The starting design was a nanobody modelled against a DUF1440 domain-containing protein from the Terrabacteria group. All structures and binding outcomes described here were computed predictions, and none was measured in an assay.

Target sequence: MGSTTPLGAVVRGLVAGAVGTLAMDALLYARYRHGGGQENWRRWEFSGDVHGWDDAPAPAQVGRRLVEGVFQRKLPDSRARLVNNITHWAYGIVAGASYGLLAGSTSKPRVSFGPLFGAGVWATGYVVLPPAGLYKQIWKYDRVTLAKDLSAHLLYGTTTAAAFAALARR

Starting nanobody: EVQLVESGGGLVQPGGSLTLSCAASGFNFDDYNMAWYRQAPGKKRELVAGVYTKGSTSYMDSVKGRFTISRDNAKNSVYLQMNSLRAEDTAVYYCAAFHGQLPYAYYWGQGTLVTVSS

Predicted starting complex, target first:
Amino acid sequence: MGSTTPLGAVVRGLVAGAVGTLAMDALLYARYRHGGGQENWRRWEFSGDVHGWDDAPAPAQVGRRLVEGVFQRKLPDSRARLVNNITHWAYGIVAGASYGLLAGSTSKPRVSFGPLFGAGVWATGYVVLPPAGLYKQIWKYDRVTLAKDLSAHLLYGTTTAAAFAALARR
Amino acid sequence: EVQLVESGGGLVQPGGSLTLSCAASGFNFDDYNMAWYRQAPGKKRELVAGVYTKGSTSYMDSVKGRFTISRDNAKNSVYLQMNSLRAEDTAVYYCAAFHGQLPYAYYWGQGTLVTVSS
Repeated sequence: MGSTTPLGAVVRGLVAGAVGTLAMDALLYARYRHGGGQENWRRWEFSGDVHGWDDAPAPAQVGRRLVEGVFQRKLPDSRARLVNNITHWAYGIVAGASYGLLAGSTSKPRVSFGPLFGAGVWATGYVVLPPAGLYKQIWKYDRVTLAKDLSAHLLYGTTTAAAFAALARR
Repeated sequence: EVQLVESGGGLVQPGGSLTLSCAASGFNFDDYNMAWYRQAPGKKRELVAGVYTKGSTSYMDSVKGRFTISRDNAKNSVYLQMNSLRAEDTAVYYCAAFHGQLPYAYYWGQGTLVTVSS
């Protein structure tokens, strides 16, 4: 009977999401290095290849829109790297909290929910981001790109579920 | 199947010029940032220049003013114009593609050798 309070499930979920994000980034860094990338892990993890808004990927653009929308201020190009990093980690941690609430409402959290959760997080991007103009519709991307993206999210989801289950046992 | 095919490498004297080309197929070229990397014997592969989906460019410090990267989306091709070549520019040059929206997607070419020698 491993029930927990909603606050406890959120806290465990936040921690689990951070662990999942780290695991996902380890896979992505391995792919980066295998493909010829030369940045060390620290520079890569902190978005060393993002130089401004013109080359910034979707996490940076989401964060930009949130900050500029809330504070009614334009962010300079020098902030694109920071915003990308913060948005990436915040999203992984917050999604983990959502997992914690859902899994914590069951009688026994199962690691087997992890791949489903990861696939759901992956799919959500292709539902939410195209109306915002940040992604294209999913059918406009090549299959290898989608598969690599999905596999990274499956690792995130599985690791998040495993970490949450481990925290629930304690 | 994704392919990045480099061409234009060869032997050139110091101070000379070469133009490298990379023809891409099997993906939506317009969605990808394109870059040239190089690897000299016994050294790590390093980023030489990039051209992004929105048209901006970047260069490593040692090649600024000497190298120019450009892309032609109609031909699915990226180019590296290399001027004032030096012996330290000797390397295998690789074309690379990185998705402009999905930060996890990339492809690499097989490389073309550039030798700068007297």

Residues are numbered sequentially along each chain, not by an antibody scheme. The nanobody's CDR3 loop made most of the contacts, reaching target Leu28, Pro57, Tyr135, Tyr141 and Thr145. In CDR1, Asp31 formed a salt bridge with target Lys136, while CDR2 rested against target Asp54 and Asp55. Framework residues Arg45 and Trp108 lay along the target's stretch from Gly35 to Gln38. Each candidate carried one replacement in the nanobody and was compared with the parent, the best design up to that point.

The first replacement, p.Gln101Arg in CDR3, was predicted to be damaging. The glutamine had paired backbone to backbone with target Ala58, hydrogen-bonded to target Tyr141 and the Leu134 backbone, and leaned on target Tyr135. The candidate could not be placed reliably, perhaps because a longer, charged side chain did not fit this network.

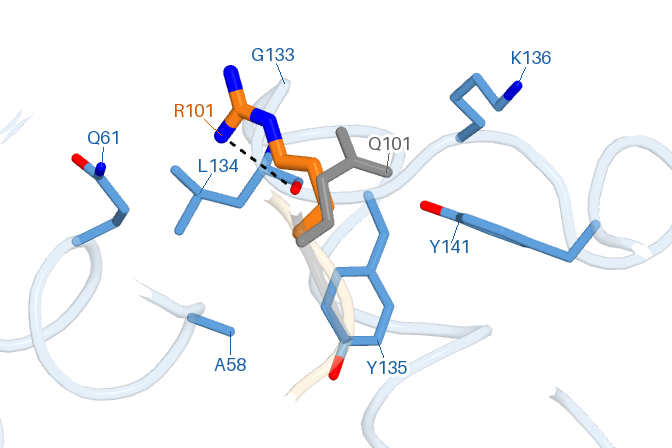
The site of p.Gln101Arg, with the old side chain in gray, the new one in orange, and target residues including Ala58, Leu134, Tyr135 and Tyr141 in blue. Only one of the repeated predictions is pictured each time, with dashes for its possible hydrogen bonds; the discussion ignores those that don't recur across predictions.

With p.Tyr104Ala, also in CDR3, predicted affinity decreased. The tyrosine had rested against target Leu28, and without it no dependable binding arrangement emerged. Alanine's methyl group was probably too small to cover that hydrophobic surface.

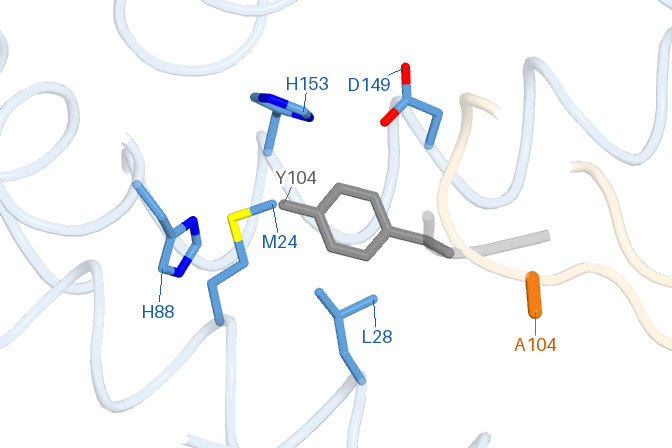
The p.Tyr104Ala replacement among target Met24, Leu28 and His88.

In CDR1, p.Phe27Tyr was predicted to be tolerated, and the parent was kept. Phenylalanine had only grazed target Asp142, and tyrosine made no consistent contact. A few contacts changed elsewhere, but the added hydroxyl apparently had little to engage.

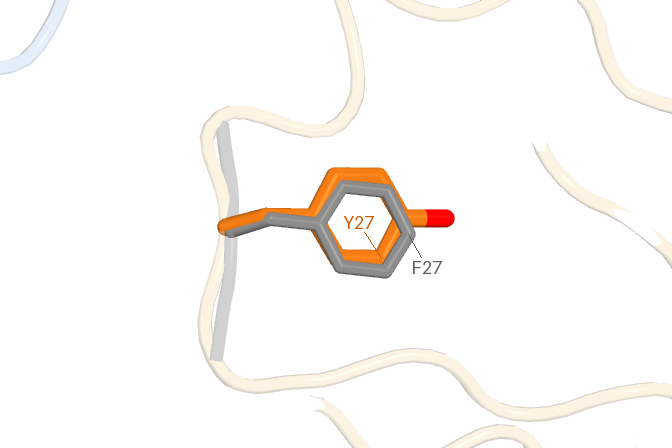
Position 27 in p.Phe27Tyr, with the parent overlaid on the candidate's pose.

The CDR3 replacement p.Tyr106Glu was predicted to impair binding. Tyr106 had lain against target Arg31 and hydrogen-bonded to its backbone, while its own backbone bonded to target Lys148. The candidate's placement was uncertain, so the cause is unclear, although a negative charge near target Asp142 may have been unfavorable.

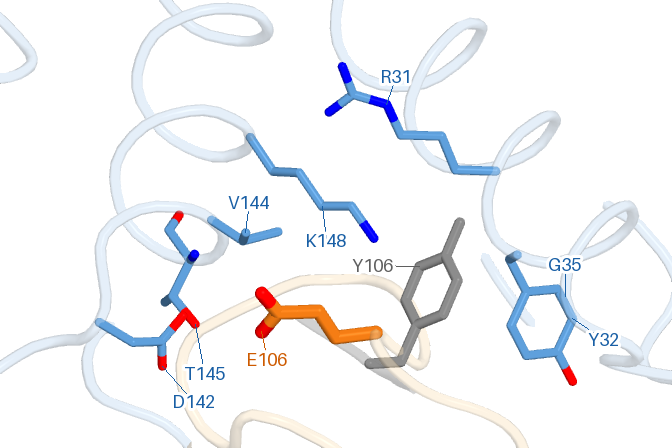
The p.Tyr106Glu candidate laid onto the parent's pose, near target Arg31, Tyr32, Asp142 and Lys148.

The candidate carrying p.Leu102Lys was inferior by the score. This CDR3 leucine had nestled among target Tyr135, Tyr141 and Thr145. In a shifted pose, lysine instead met target Trp44 and hydrogen-bonded to the backbone there and at Glu45, while nanobody Gln101 lost its contacts with both target tyrosines. A charge seemed poorly suited to the aromatic patch.

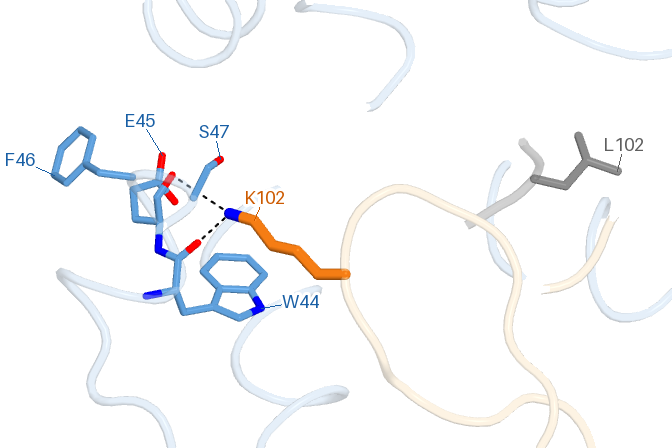
The p.Leu102Lys site beside target Trp44, Glu45, Phe46 and Ser47, with the parent overlaid on the new pose.

In CDR2, p.Ser58Arg was predicted to improve binding, and this candidate became the parent. Serine had made no lasting contact, whereas arginine lay against target His51 and hydrogen-bonded to its backbone. The longer reach apparently added an anchor, although the hydrogen bond from nanobody Tyr32 to target Thr145 was lost.

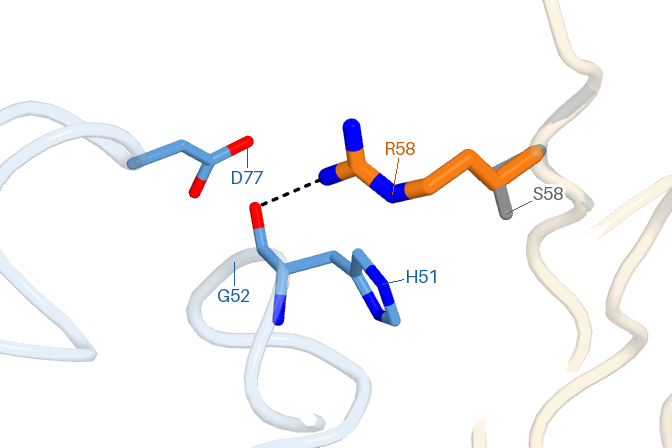
The p.Ser58Arg site with target His51, Gly52 and Asp77, the earlier nanobody overlaid on the new pose.

At the same position, p.Arg58Asn decreased predicted affinity. Asparagine only brushed target His51 and lacked the backbone hydrogen bond, and nanobody Leu47 also lost its contact with that histidine. An amide can donate hydrogen bonds, but this one probably sat on too short a side chain.

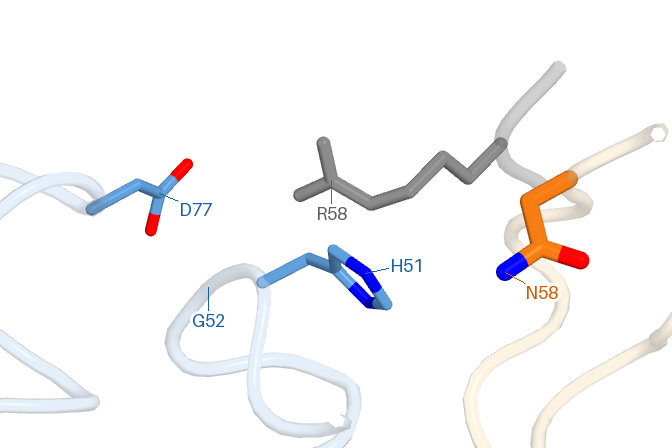
Target His51, Gly52 and Asp77 around p.Arg58Asn.

Back in CDR3, p.Gly100Tyr was predicted to be damaging. Glycine had made only glancing contact with target Ala56 and Pro57, and tyrosine added merely a light touch on target Lys136. Nanobody Ser56 meanwhile lost its hydrogen bond to target Asp54, suggesting that the bulky ring disturbed the fit without packing well itself.

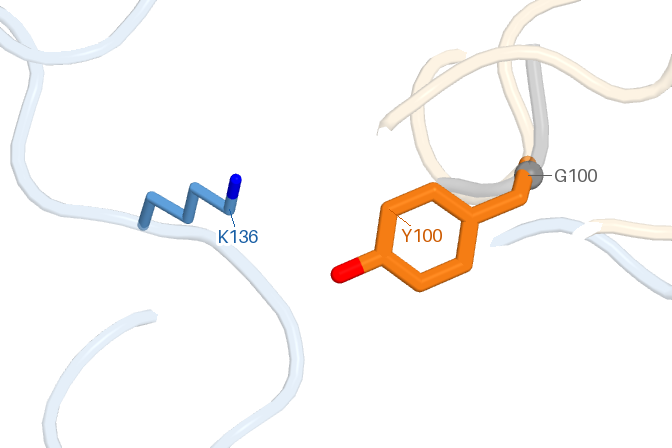
The p.Gly100Tyr replacement next to target Lys136.

Predicted affinity also decreased with p.Tyr32Ser in CDR1. In this parent the tyrosine only skimmed target Thr145, and serine had no stable contact. So small a change at the interface does not readily explain the result.

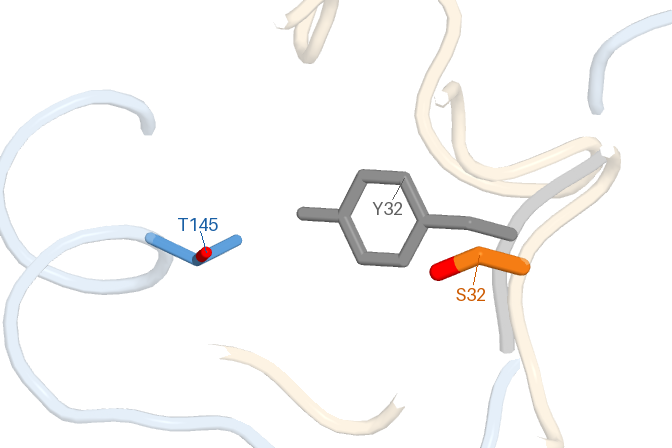
Nanobody p.Tyr32Ser shown with target Thr145.

The replacement p.Arg58Gly was predicted to impair binding. Removing the side chain removed both the packing and the hydrogen bond at target His51. Farther away, nanobody His99 parted from target Tyr141, and nanobody Trp108 no longer packed against target Gly35.

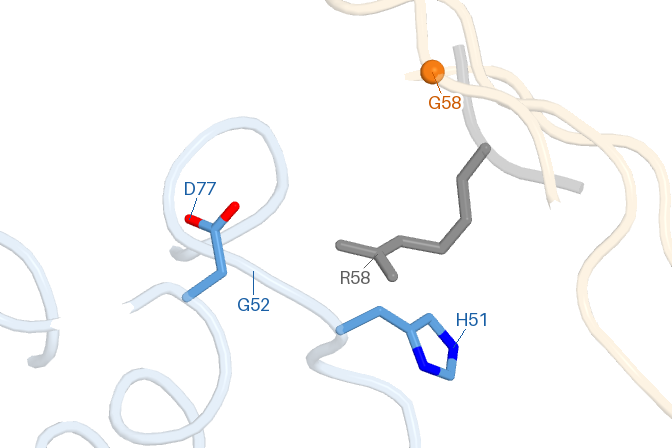
The p.Arg58Gly site facing target His51, Gly52 and Asp77.

In CDR3, p.Pro103Ala gave a candidate that was inferior by the score. Proline had fitted against target Pro57 and Pro59, whereas alanine held neither, and nanobody His99 lost its contact with target Tyr141. The proline ring probably supplied both a nonpolar surface and a useful restraint on the loop.

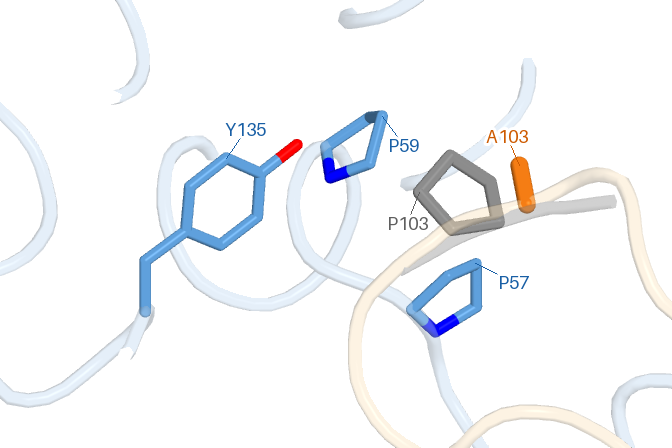
The p.Pro103Ala replacement beside target Pro57, Pro59 and Tyr135.

With p.His99Ile, predicted affinity decreased sharply. This CDR3 histidine had rested on target Tyr141, and the isoleucine candidate had no trustworthy pose. A branched aliphatic side chain may be a poor substitute for a flat, polar ring here, though one contact hardly accounts for so large an effect.

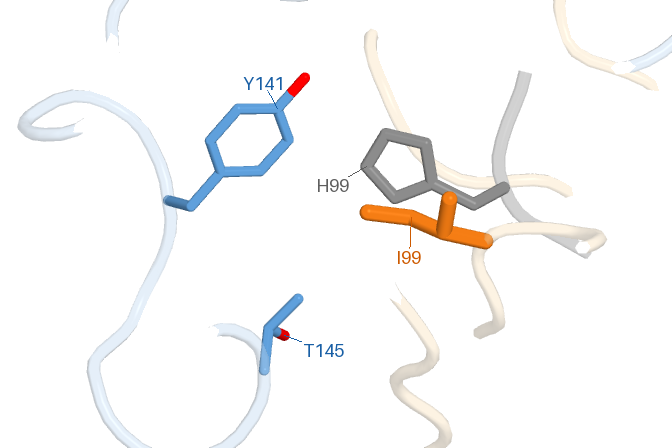
Target Tyr141 and Thr145 near p.His99Ile.

The CDR2 replacement p.Ser56Arg was predicted to be damaging. Serine's hydrogen bond to target Asp54 gave way to packing and a salt bridge with the same residue, and nanobody Leu102 gained contact with target Thr145. These contacts do not explain the loss, a reminder that a modelled salt bridge need not bring a net benefit.

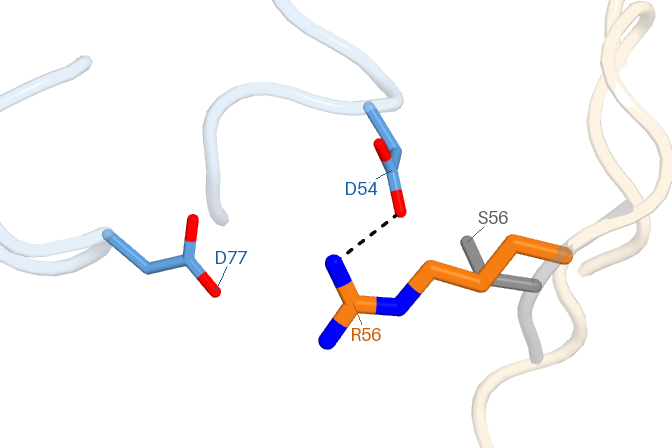
The p.Ser56Arg site with target Asp54 and Asp77.

The replacement p.Arg58Lys was inferior by the score. Lysine kept the positive charge but scarcely reached target His51 and made no hydrogen bond to its backbone. Taken with serine, asparagine and glycine, this suggested that the position needed arginine's length and flat guanidinium group, beyond charge alone.

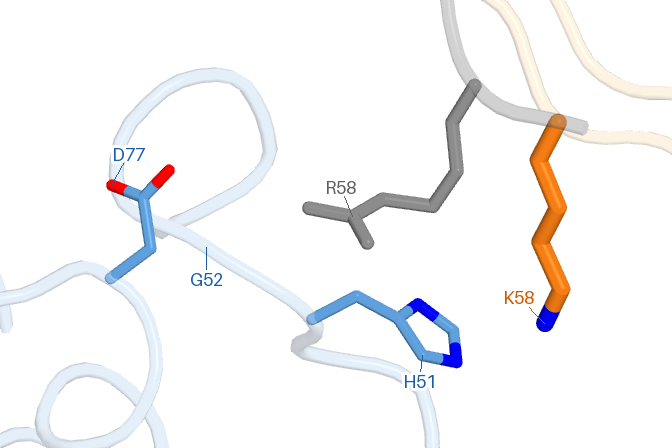
The p.Arg58Lys replacement alongside target His51, Gly52 and Asp77.

Also in CDR2, p.Tyr52His was predicted to impair binding. Tyrosine had spanned target Asp54 and Asp55, while histidine packed only against Asp54 and hydrogen-bonded to its backbone. Nanobody Arg58 gained a salt bridge with target Asp55, and nanobody Leu102 met target Thr145, but the larger ring's coverage may have mattered more.

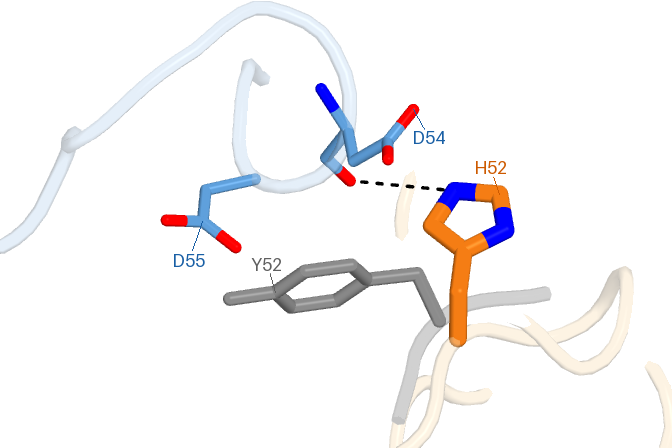
Target Asp54 and Asp55 at the site of p.Tyr52His.

In CDR3, p.Gly100Ser was predicted to be advantageous and joined Arg58 in the new parent. Like glycine, serine only grazed target Ala56 and Pro57. Elsewhere, nanobody Lys44 approached the like-charged target Arg43 and nanobody Trp108 lost its packing on target Gly35, so the contacts do not explain the gain. Serine may have steadied the loop without the bulk of tyrosine.

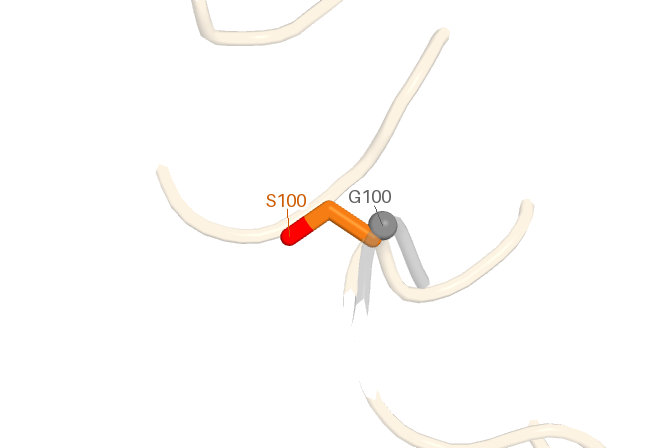
A close view of p.Gly100Ser in the nanobody.

Predicted affinity increased with p.Tyr106Ser, which was also carried forward. In the parent, Tyr106 had come to lie against target Tyr32, which serine touched only lightly. Nanobody Tyr104 gave up target Met24 but gained packing on target Trp44 and hydrogen bonds to target Ser47 and the Glu45 backbone. Nanobody His99 lost its contact with target Tyr141, and Gln101 its hydrogen bond to target Leu134. A small, neutral residue may have let Tyr104 settle more favorably, without the charge that glutamate had brought.

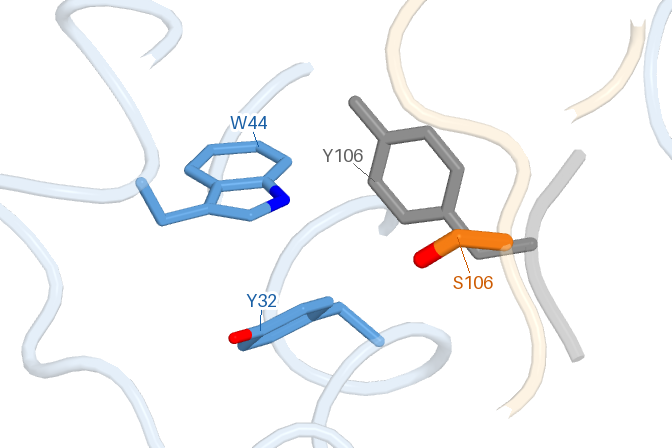
The p.Tyr106Ser replacement with target Tyr32 and Trp44.

The replacement p.Tyr104His was predicted to be tolerated, leaving the parent unchanged. Histidine kept the packing against target Leu28 and Trp44 but lost the contacts with target Glu45, Ser47 and His88. Together with the earlier alanine result, this suggested that a ring mattered more than tyrosine's hydrogen bonds.

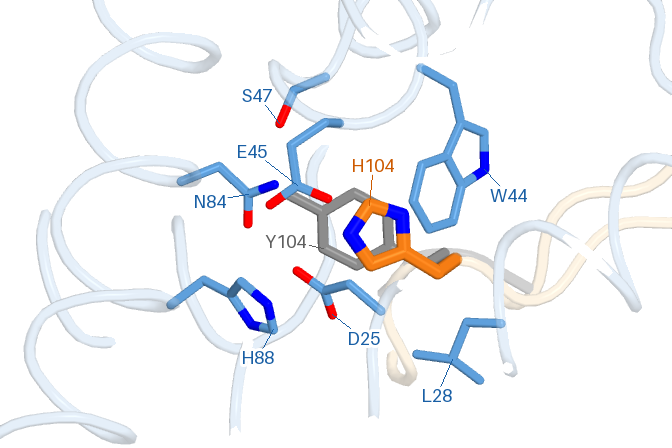
The p.Tyr104His site among target Leu28, Trp44, Glu45, Ser47 and His88.

The best design of the series was p.Ser58Arg + p.Gly100Ser + p.Tyr106Ser. It was far superior to the starting design by the score, and its interface was predicted with confidence.

Final nanobody: EVQLVESGGGLVQPGGSLTLSCAASGFNFDDYNMAWYRQAPGKKRELVAGVYTKGSTRYMDSVKGRFTISRDNAKNSVYLQMNSLRAEDTAVYYCAAFHSQLPYASYWGQGTLVTVSS

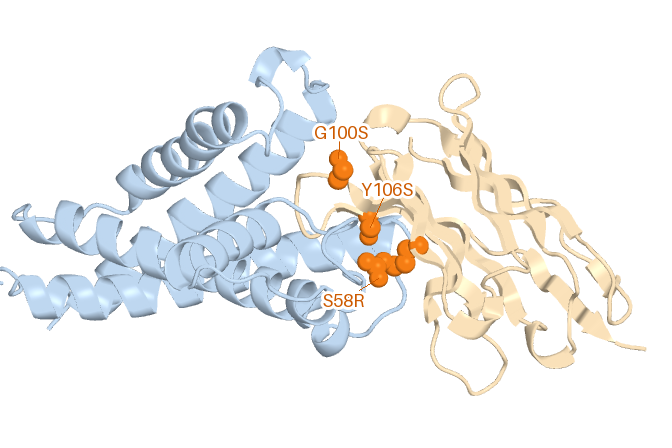
The whole final complex, with the target in pale blue, the nanobody in pale orange, and the side chains of Arg58, Ser100 and Ser106 as orange spheres.

Against this target, the predictions favored an interface centered on CDR3. There, Gln101 supplied hydrogen bonds to target Ala58 and Tyr141, nonpolar Leu102 met target Tyr135, and Pro103 fitted against target Pro57 and Pro59. Position 104 was best served by a ring, either tyrosine or histidine, against target Leu28 and Trp44. Histidine was strongly preferred to isoleucine at 99, and small, neutral serines were favored at 100 and 106 despite making little contact. Outside CDR3, the predictions favored arginine at 58 to reach target His51, tyrosine at 52 and serine at 56 beside target Asp54, and tyrosine at 32. They argued against the charged replacements tried at 56, 101, 102 and 106, a bulky ring at 100, and trimming 103 or 104 to alanine.